# A minibinder against a Knr4/Smi1-like domain

The target is a Knr4/Smi1-like domain-containing protein from Pseudomonadota.

Target sequence: MTPEQFHEQIWKALKPINKEEFHAVASVPPTAEAVSFIETSTGIKIPEEFATFSMKTNGLCIMAKESVWPEAKLFDVAPAWTFHCGVVLLGIDTDDLPEWASILEAYKQLVERFEITDVLPLLTIYGDSNHVWGVRKDGAFVEVYDDEITVLDKEFTDVYSEEIEALMQRLNDMKKRVAARQK

Starting binder sequence: MTKEEIKKLAERILEFVKPLKEEGFYTDEEYEEIYKRAEKLVAKTGGKSSPFVMAMIVLLLGYLKN

Folding the sequences together gives this model.
């Protein structure tokens, strides 16, 4: 997939997003030194199409708005941001990028928790610490759930589209649950 | 804070929304509304959180209530 195709597919995946229910933010572009630091620190090359995208839109977070996600006290549950309320394209570190959106921090967690050293995380679900998608050192696109690595025969952008659709479905399911309980 | 300081910090906050506007996720009208809400947030809070966090707060509040 070319950088241009990757760019087009990411923004195509976001076309269905209702901006009254979801928001999007991204960090500033990274330096070339920050890109190189990930590659030298991990020994894993960032895919060219992902790095090129990140130079324009770094650490793209698509998140459900708290005002449309169920109130924790109404359902005696944790605040909405802990219910897998976002899809995060992980970012290359900048001064302002939070740790939960950082490629390098997610990599460190794979190493520390599971001794997985050959996968570079690129995509997460906000609030789901057990699940990442990334590139393995051999170039394979992989899904990691807890300590289990699965090689995927899909494009990265197809998974992104699927997770954006799943995010919208999670919000709709939550709205149905709220409506049912108020009746 | 002075009006100038409020505007300057609101512009820093909008740096985390600007890539989305450039790609067409937000319209010019939506971007301007986000900017106005950022100014109100800065004026109300004194800009004590990081600009990234403030951008998230502005967007969480920005579409449901005046």
């Amino acid at each position: 997939m070319t950088p241009e195709q990757f760019h087009e597919q990411i923004w195509k995946a976001l076309k269905p997003i209702n901006k009254e229910e979801f928001h999007a933010v991204a960090s500033v572009p990274p330096t070339a030194e920050a890109v190189s630091f990930i590659e030298t620190s991990t020994g894993i090359k960032i895919p060219e199409e992902f790095a090129t995208f990140s130079m324009k839109t770094n650490g793209l977070c698509i998140m459900a708005k708290e005002s449309v996600w169920p109130e924790a006290k109404l359902f005696d549950v944790a605040p909405a941001w802990t219910f897998h309320c976002g899809v995060v394209l992980l970012g290359i570190d900048t001064d302002d990028l939070p740790e939960w959106a950082s490629i390098l921090e997610a990599y460190k967690q794979l190493v520390e928790r599971f001794e997985i050293t050959d996968v570079l995380p690129l995509l997460t679900i906000y609030g789901d610490s057990n699940h990442v998608w990334g590139v393995r050192k051999d170039g394979a696109f992989v899904e990691v759930y807890d300590d289990e690595i699965t090689v995927l025969d899909k494009e990265f952008t197809d998974v992104y589209s699927e997770e954006i659709e799943a995010l919208m479905q999670r919000l709709n399911d939550m709205k149905k649950r709220v409506a049912a309980r108020q009746k | 804070m002075t009006k100038e300081e409020i505007k300057k910090l609101a512009e820093r906050i909008l740096e985390f929304v600007k890539p989305l506007k450039e790609e067409g996720f937000y319209t010019d009208e939506e971007y301007e509304e986000i900017y106005k809400r950022a100014e109100k947030l800065v004026a109300k809070t004194g800009g004590k959180s990081s600009p990234f966090v403030m951008a998230m707060i502005v967007l969480l509040l920005g579409y449901l209530k005046n």

Every structure here is predicted, and every outcome comes from comparing computed interfaces rather than from measurement.

## F16H and L59T

The F16H/L59T mutant should bind the target more tightly than the parent sequence, meaning the best design so far, here the starting binder. In the binder's first helix, F16 packs against target S27 and D96 and makes a backbone hydrogen bond with A26. Histidine keeps these contacts and adds a hydrogen bond to D96. In the third helix, threonine 59 retains the leucine's packing on target H23 and V25 and also hydrogen-bonds to H23.

Both changes give a polar target residue a partner while preserving packing, which plausibly explains the gain, though their shares cannot be separated. Both are carried forward.

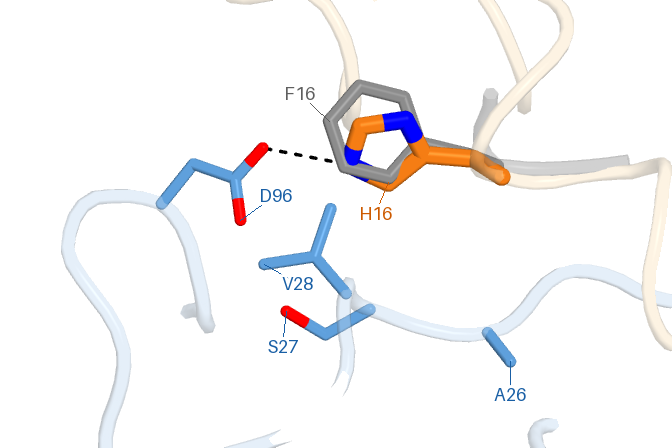
F16H beside target A26, S27, V28 and D96, with the old side chain in gray, the new one in orange and target residues in blue. Dashes in these pictures mark polar contacts in a single prediction; a bond that most other predictions lack is treated as absent in the text.

## L20K and F52R

Against the target, the L20K/F52R form is predicted to perform far worse than the parent sequence, and no reliable binding pose emerges. Binder L20, in the first helix, lies against the nonpolar target residues W11, A24, V25 and L60. Binder F52, in the third, contacts target V25, A26, S27, D96, P98 and W100. Burying a charge in either place probably costs hydration that the surroundings cannot repay, but either change could be responsible. Neither is kept.

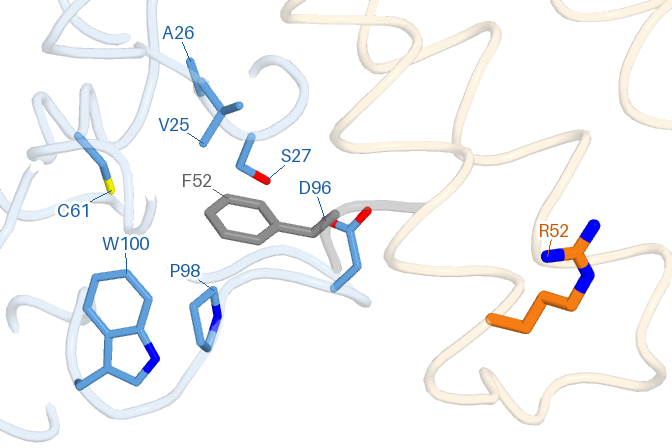
F52R laid onto the parent's pose, with target V25, A26, S27, D96, P98 and W100.

## E23D

The binder bearing E23D is expected to engage the target far less tightly than the parent sequence does, with no dependable placement in the model. Binder E23, in the first helix, hydrogen-bonds to target H7 and packs on H7 and W11. Aspartate has the same charge but is one methylene shorter and less favorable in a helix. Charge alone is evidently insufficient, and reach may be what is missing. Glutamate stays.

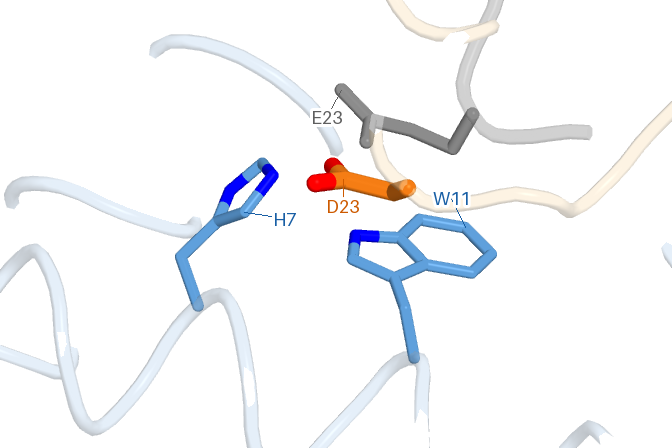
E23D laid onto the parent's pose, next to target H7 and W11.

## H16L and F52Y

With H16L and F52Y, the complex is predicted to form much less readily. Leucine 16 preserves the binder's packing on target A26, S27 and D96 and its backbone bond with A26, but cannot hydrogen-bond to D96. Tyrosine 52 keeps most of the phenylalanine's contacts, loses the one with target D96, and gains a hydrogen bond to the backbone of target G59.

The new bond does not rescue the mutant. A poorer fit around target D96, which both changes affect, may be the cause. Both are dropped.

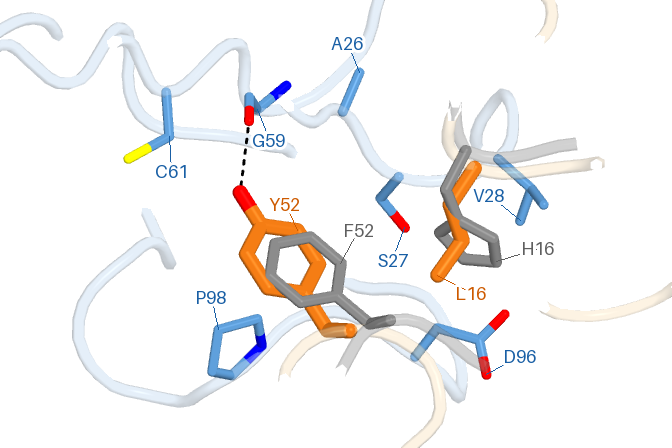
H16L and F52Y among target A26, S27, G59, D96 and P98.

## F25L and T59I

Together, F25L and T59I greatly weaken predicted affinity, leaving no trustworthy pose. Binder F25, in the loop after the first helix, packs on target I17, K19 and A24 and makes a backbone hydrogen bond to K19. Leucine offers less surface than the flat ring, while isoleucine at binder position 59 lacks the hydroxyl that bonds to target H23. Either loss could matter, and the parent sequence is retained.

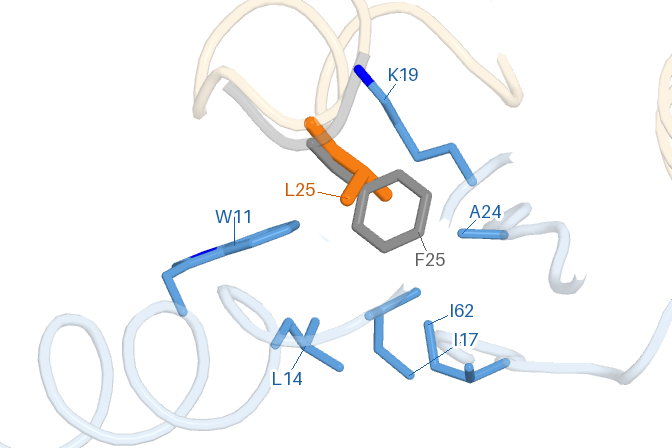
F25L with target W11, L14, I17, K19 and A24.

## E15R and L60K

The E15R/L60K mutant should bind more tightly than the parent sequence. In the binder's first helix, E15 only grazes target V28, whereas the longer arginine packs against it. Binder L60, in the loop after the third helix, rests on target H23, K65 and E66. Lysine keeps the H23 contact and gives up the other packing, while its backbone hydrogen-bonds to that of E66. Nearby, binder G62 gains a backbone hydrogen bond to target K65.

The gain may come from the added packing, from better pairing with this target loop, or from both. The two changes enter the parent sequence.

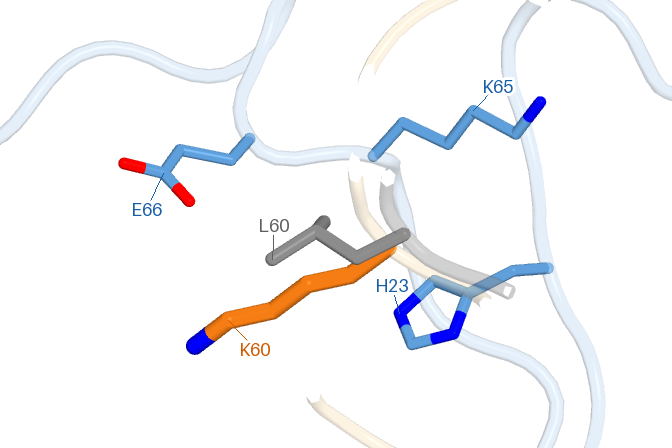
L60K beside target H23, K65 and E66.

## E23M

Against the target, the E23M form is modelled as performing worse than the parent sequence. Methionine still packs on target W11 but loses the hydrogen bond to H7, and the backbone bond between binder K60 and target E66 also disappears. Taken with E23D, this suggests that binder position 23 needs both length and a polar tip. The change is discarded.

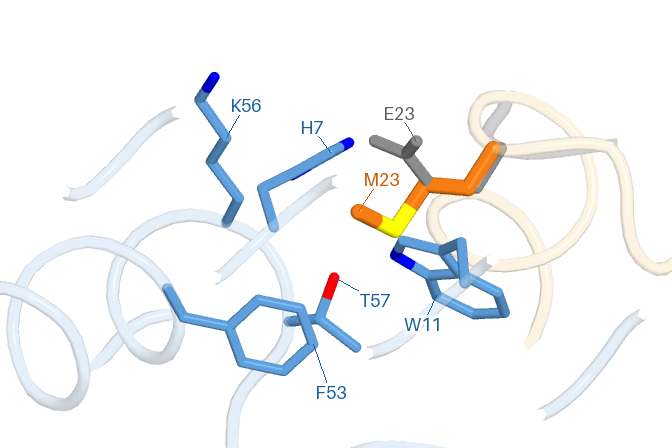
E23M with target H7, W11, F53, K56 and T57.

## Y26D

The binder bearing Y26D is predicted to engage the target far more weakly than the parent sequence, and the model cannot place it with confidence. Binder Y26, a loop residue, hydrogen-bonds to the backbone of target A24. Aspartate is much shorter and cannot donate a hydrogen bond as the tyrosine hydroxyl can, so it probably fails to replace that link. Tyrosine stays.

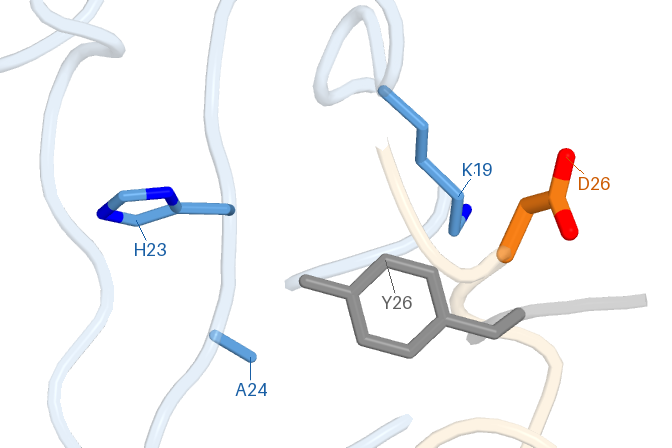
Y26D near target K19, H23 and A24.

## E23N and F52R

Upon E23N and F52R, the modelled complex forms much less readily, and the binder shifts position. Asparagine 23 still touches target W11 but hydrogen-bonds to T57 instead of H7. Arginine 52 makes no lasting contact, forfeiting the phenylalanine's broad packing and its backbone bond to target D96. Binder M56 also loses its hold on target V25, M63 and W100.

The third helix thus gives up much of its nonpolar contact. Both mutants containing F52R fare badly, although neither tests it alone. These changes are set aside.

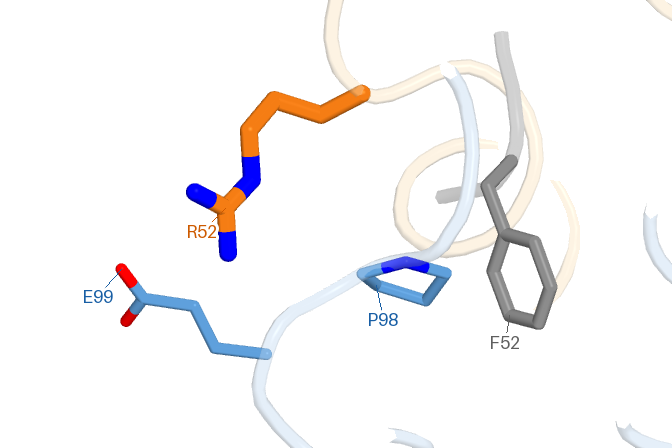
F52R near target P98 and E99, with the parent binder laid onto the new pose.

## P19W and Y26W

The combination of P19W and Y26W sharply lowers expected affinity and yields no convincing pose. Binder P19, in the first helix, makes only glancing contact with target K56 and T57. Tryptophan there adds bulk and removes proline's constraint on the backbone. At binder position 26, tryptophan remains aromatic but lacks the hydroxyl, so it may be unable to reproduce the bond to target A24. The two effects cannot be separated, and neither change is kept.

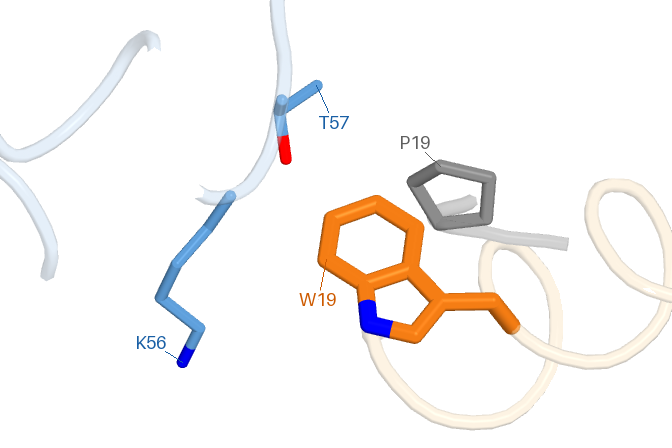
P19W laid onto the parent's pose, beside target K56 and T57.

## E23F and K60Y

The E23F/K60Y mutant should bind far less tightly than the parent sequence. Phenylalanine 23 packs on target W11 but, like methionine, makes no hydrogen bond to H7. Tyrosine 60 touches target H23, K65 and E66, much as the original leucine does, and the backbone bond with E66 is lost. So are the backbone bonds from binder G62 to target K65 and from binder F52 to target D96. Aromatic packing appears to be a poor exchange for these polar links, and both changes are dropped.

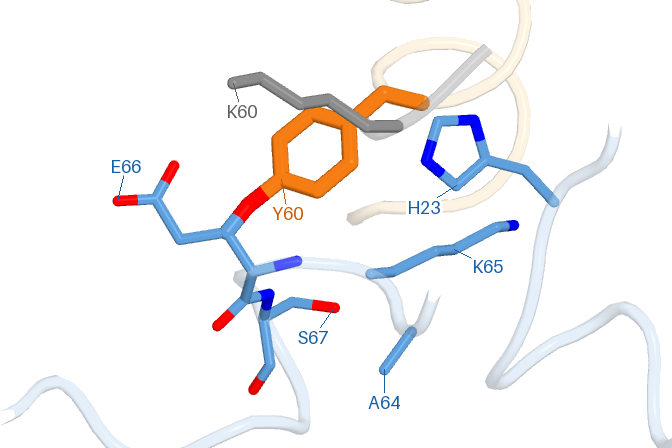
K60Y with target H23, A64, K65, E66 and S67.

## G24D and M56F

Against the target, the G24D/M56F form is computed to perform far worse than the parent sequence, with no well-defined pose. Binder G24 scarcely meets target K19, but glycine can adopt loop conformations that are costly for other residues. Binder M56, in the third helix, fits against target V25, M63 and W100, where a rigid ring may adapt less well than a flexible chain. Either explanation is possible, and the parent sequence stands.

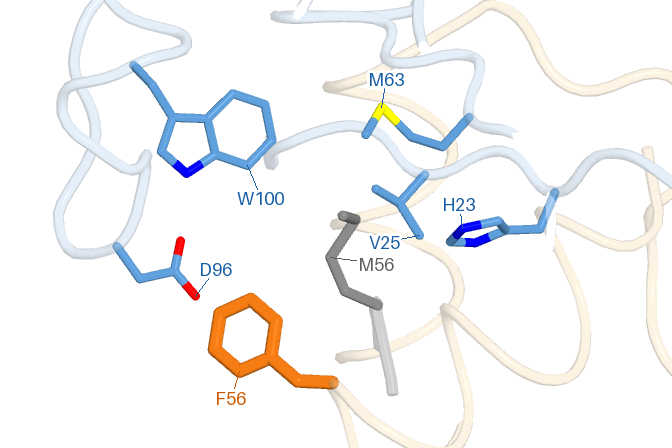
M56F laid onto the parent's pose, among target H23, V25, M63, D96 and W100.

## P19F and P51V

The binder bearing P19F and P51V is expected to engage the target far less tightly than the parent sequence does. Phenylalanine 19 gains packing on target K56, while valine 51, in the third helix, only brushes target D96, as the proline does. Elsewhere, binder K60 trades its backbone bond with target E66 for a salt bridge, binder T59 loses target V25, and binder F52 loses its bond to target D96.

These mixed shifts do not readily explain so large a drop. The prolines may help shape the binder itself, and both are retained.

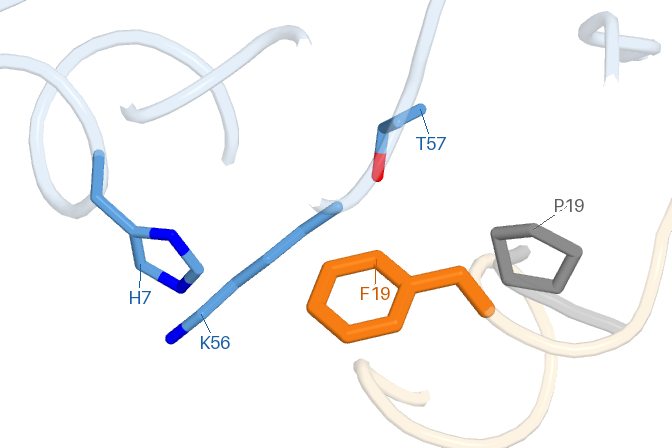
P19F near target H7, K56 and T57.

## P19M and L20E

With P19M and L20E, the complex is predicted to form far less readily, and no credible pose is found. Methionine replaces the lightly contacting binder proline, while glutamate brings a negative charge to the site where binder L20 meets target W11, A24, V25 and L60. Mutants with either sign of charge at position 20 fare badly, consistent with a need for a nonpolar residue, though each carries a second change. Neither change is adopted.

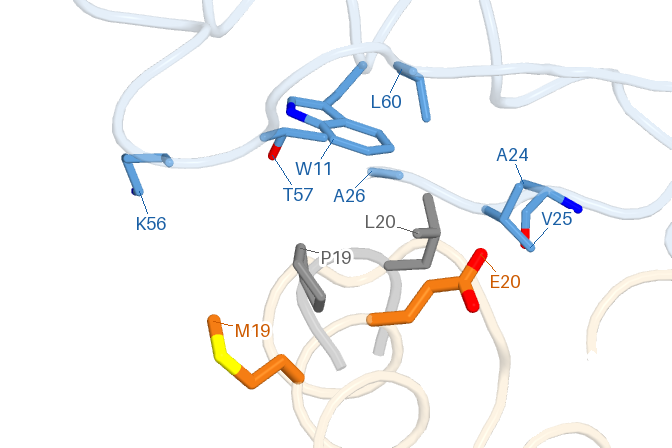
L20E and P19M laid onto the parent's pose, with target W11, A24, V25, K56, T57 and L60.

## K60S

The K60S change improves predicted affinity. Serine keeps the binder's contact with target H23, and its side chain hydrogen-bonds to the backbone of E66 in place of the earlier backbone-to-backbone bond. A positive charge is therefore unnecessary here, and a short hydroxyl side chain may secure the target loop at less cost in flexibility. The gain comes despite the loss of contact between binder L20 and target L60 and of the bond between binder F52 and target D96. This mutant becomes the parent sequence.

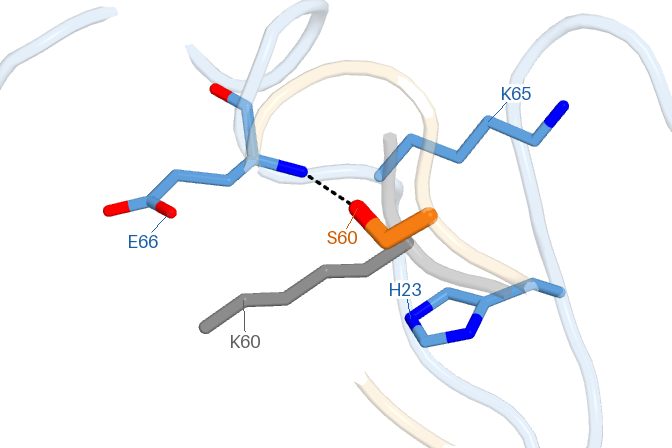
K60S beside target H23, K65 and E66.

## L61S

The L61S mutant should bind about as well as the parent sequence. Binder L61, a loop residue, only skims target K65, and serine makes no persistent contact. The side chain apparently contributes little to the interface, and the change is not carried forward.

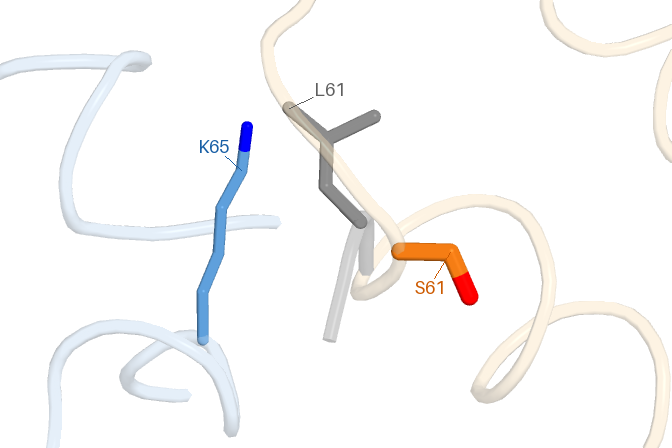
L61S near target K65.

## The resulting design

The best design is the K60S mutant, which differs from the start by E15R, F16H, L59T and L60S. It is predicted to bind far better than the starting binder, and its interface is modelled with confidence.

Final sequence: MTKEEIKKLAERILRHVKPLKEEGFYTDEEYEEIYKRAEKLVAKTGGKSSPFVMAMIVTSLGYLKN

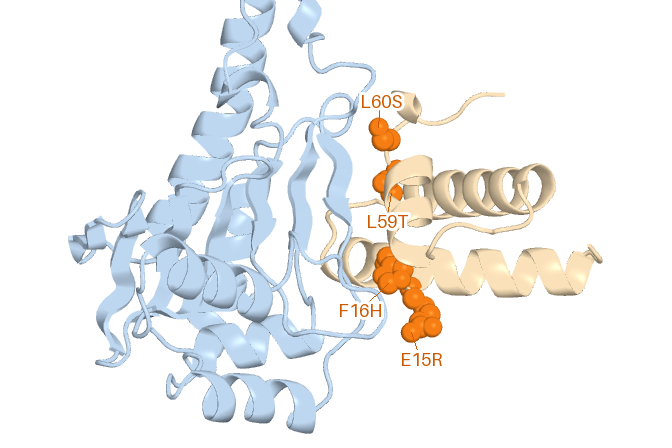
The whole final complex, with the target in pale blue, the binder in pale orange and side chains that differ from the start as orange spheres.

## What this target wants from a binder

The predictions favor nonpolar packing around target V25 and its neighbors. Binder L20 covers target W11, A24 and V25, binder F52 and M56 span the surface from V25 to W100, and binder F25 lies against target I17, K19 and A24. The case for these side chains rests on their contacts and on paired changes.

Around them, the predictions favor hydrogen-bonding side chains of the right length. The evidence is clearest for binder E23 reaching target H7, binder Y26 reaching the backbone of target A24, and binder S60 reaching the backbone of target E66. Binder H16 and T59, which bond to target D96 and H23, are favored as a pair. Binder R15 adds packing on target V28, and binder E30 forms a salt bridge with target K19, though neither is tested alone.

The models argue against charges at binder positions 20 and 52, against shortening E23 or Y26, and against trading hydrogen bonds for nonpolar bulk. Slight contact is no guarantee that a position is free to vary: binder position 61 tolerates serine, but every mutant that replaces binder P19, G24 or P51, each alongside another change, is predicted to bind far worse.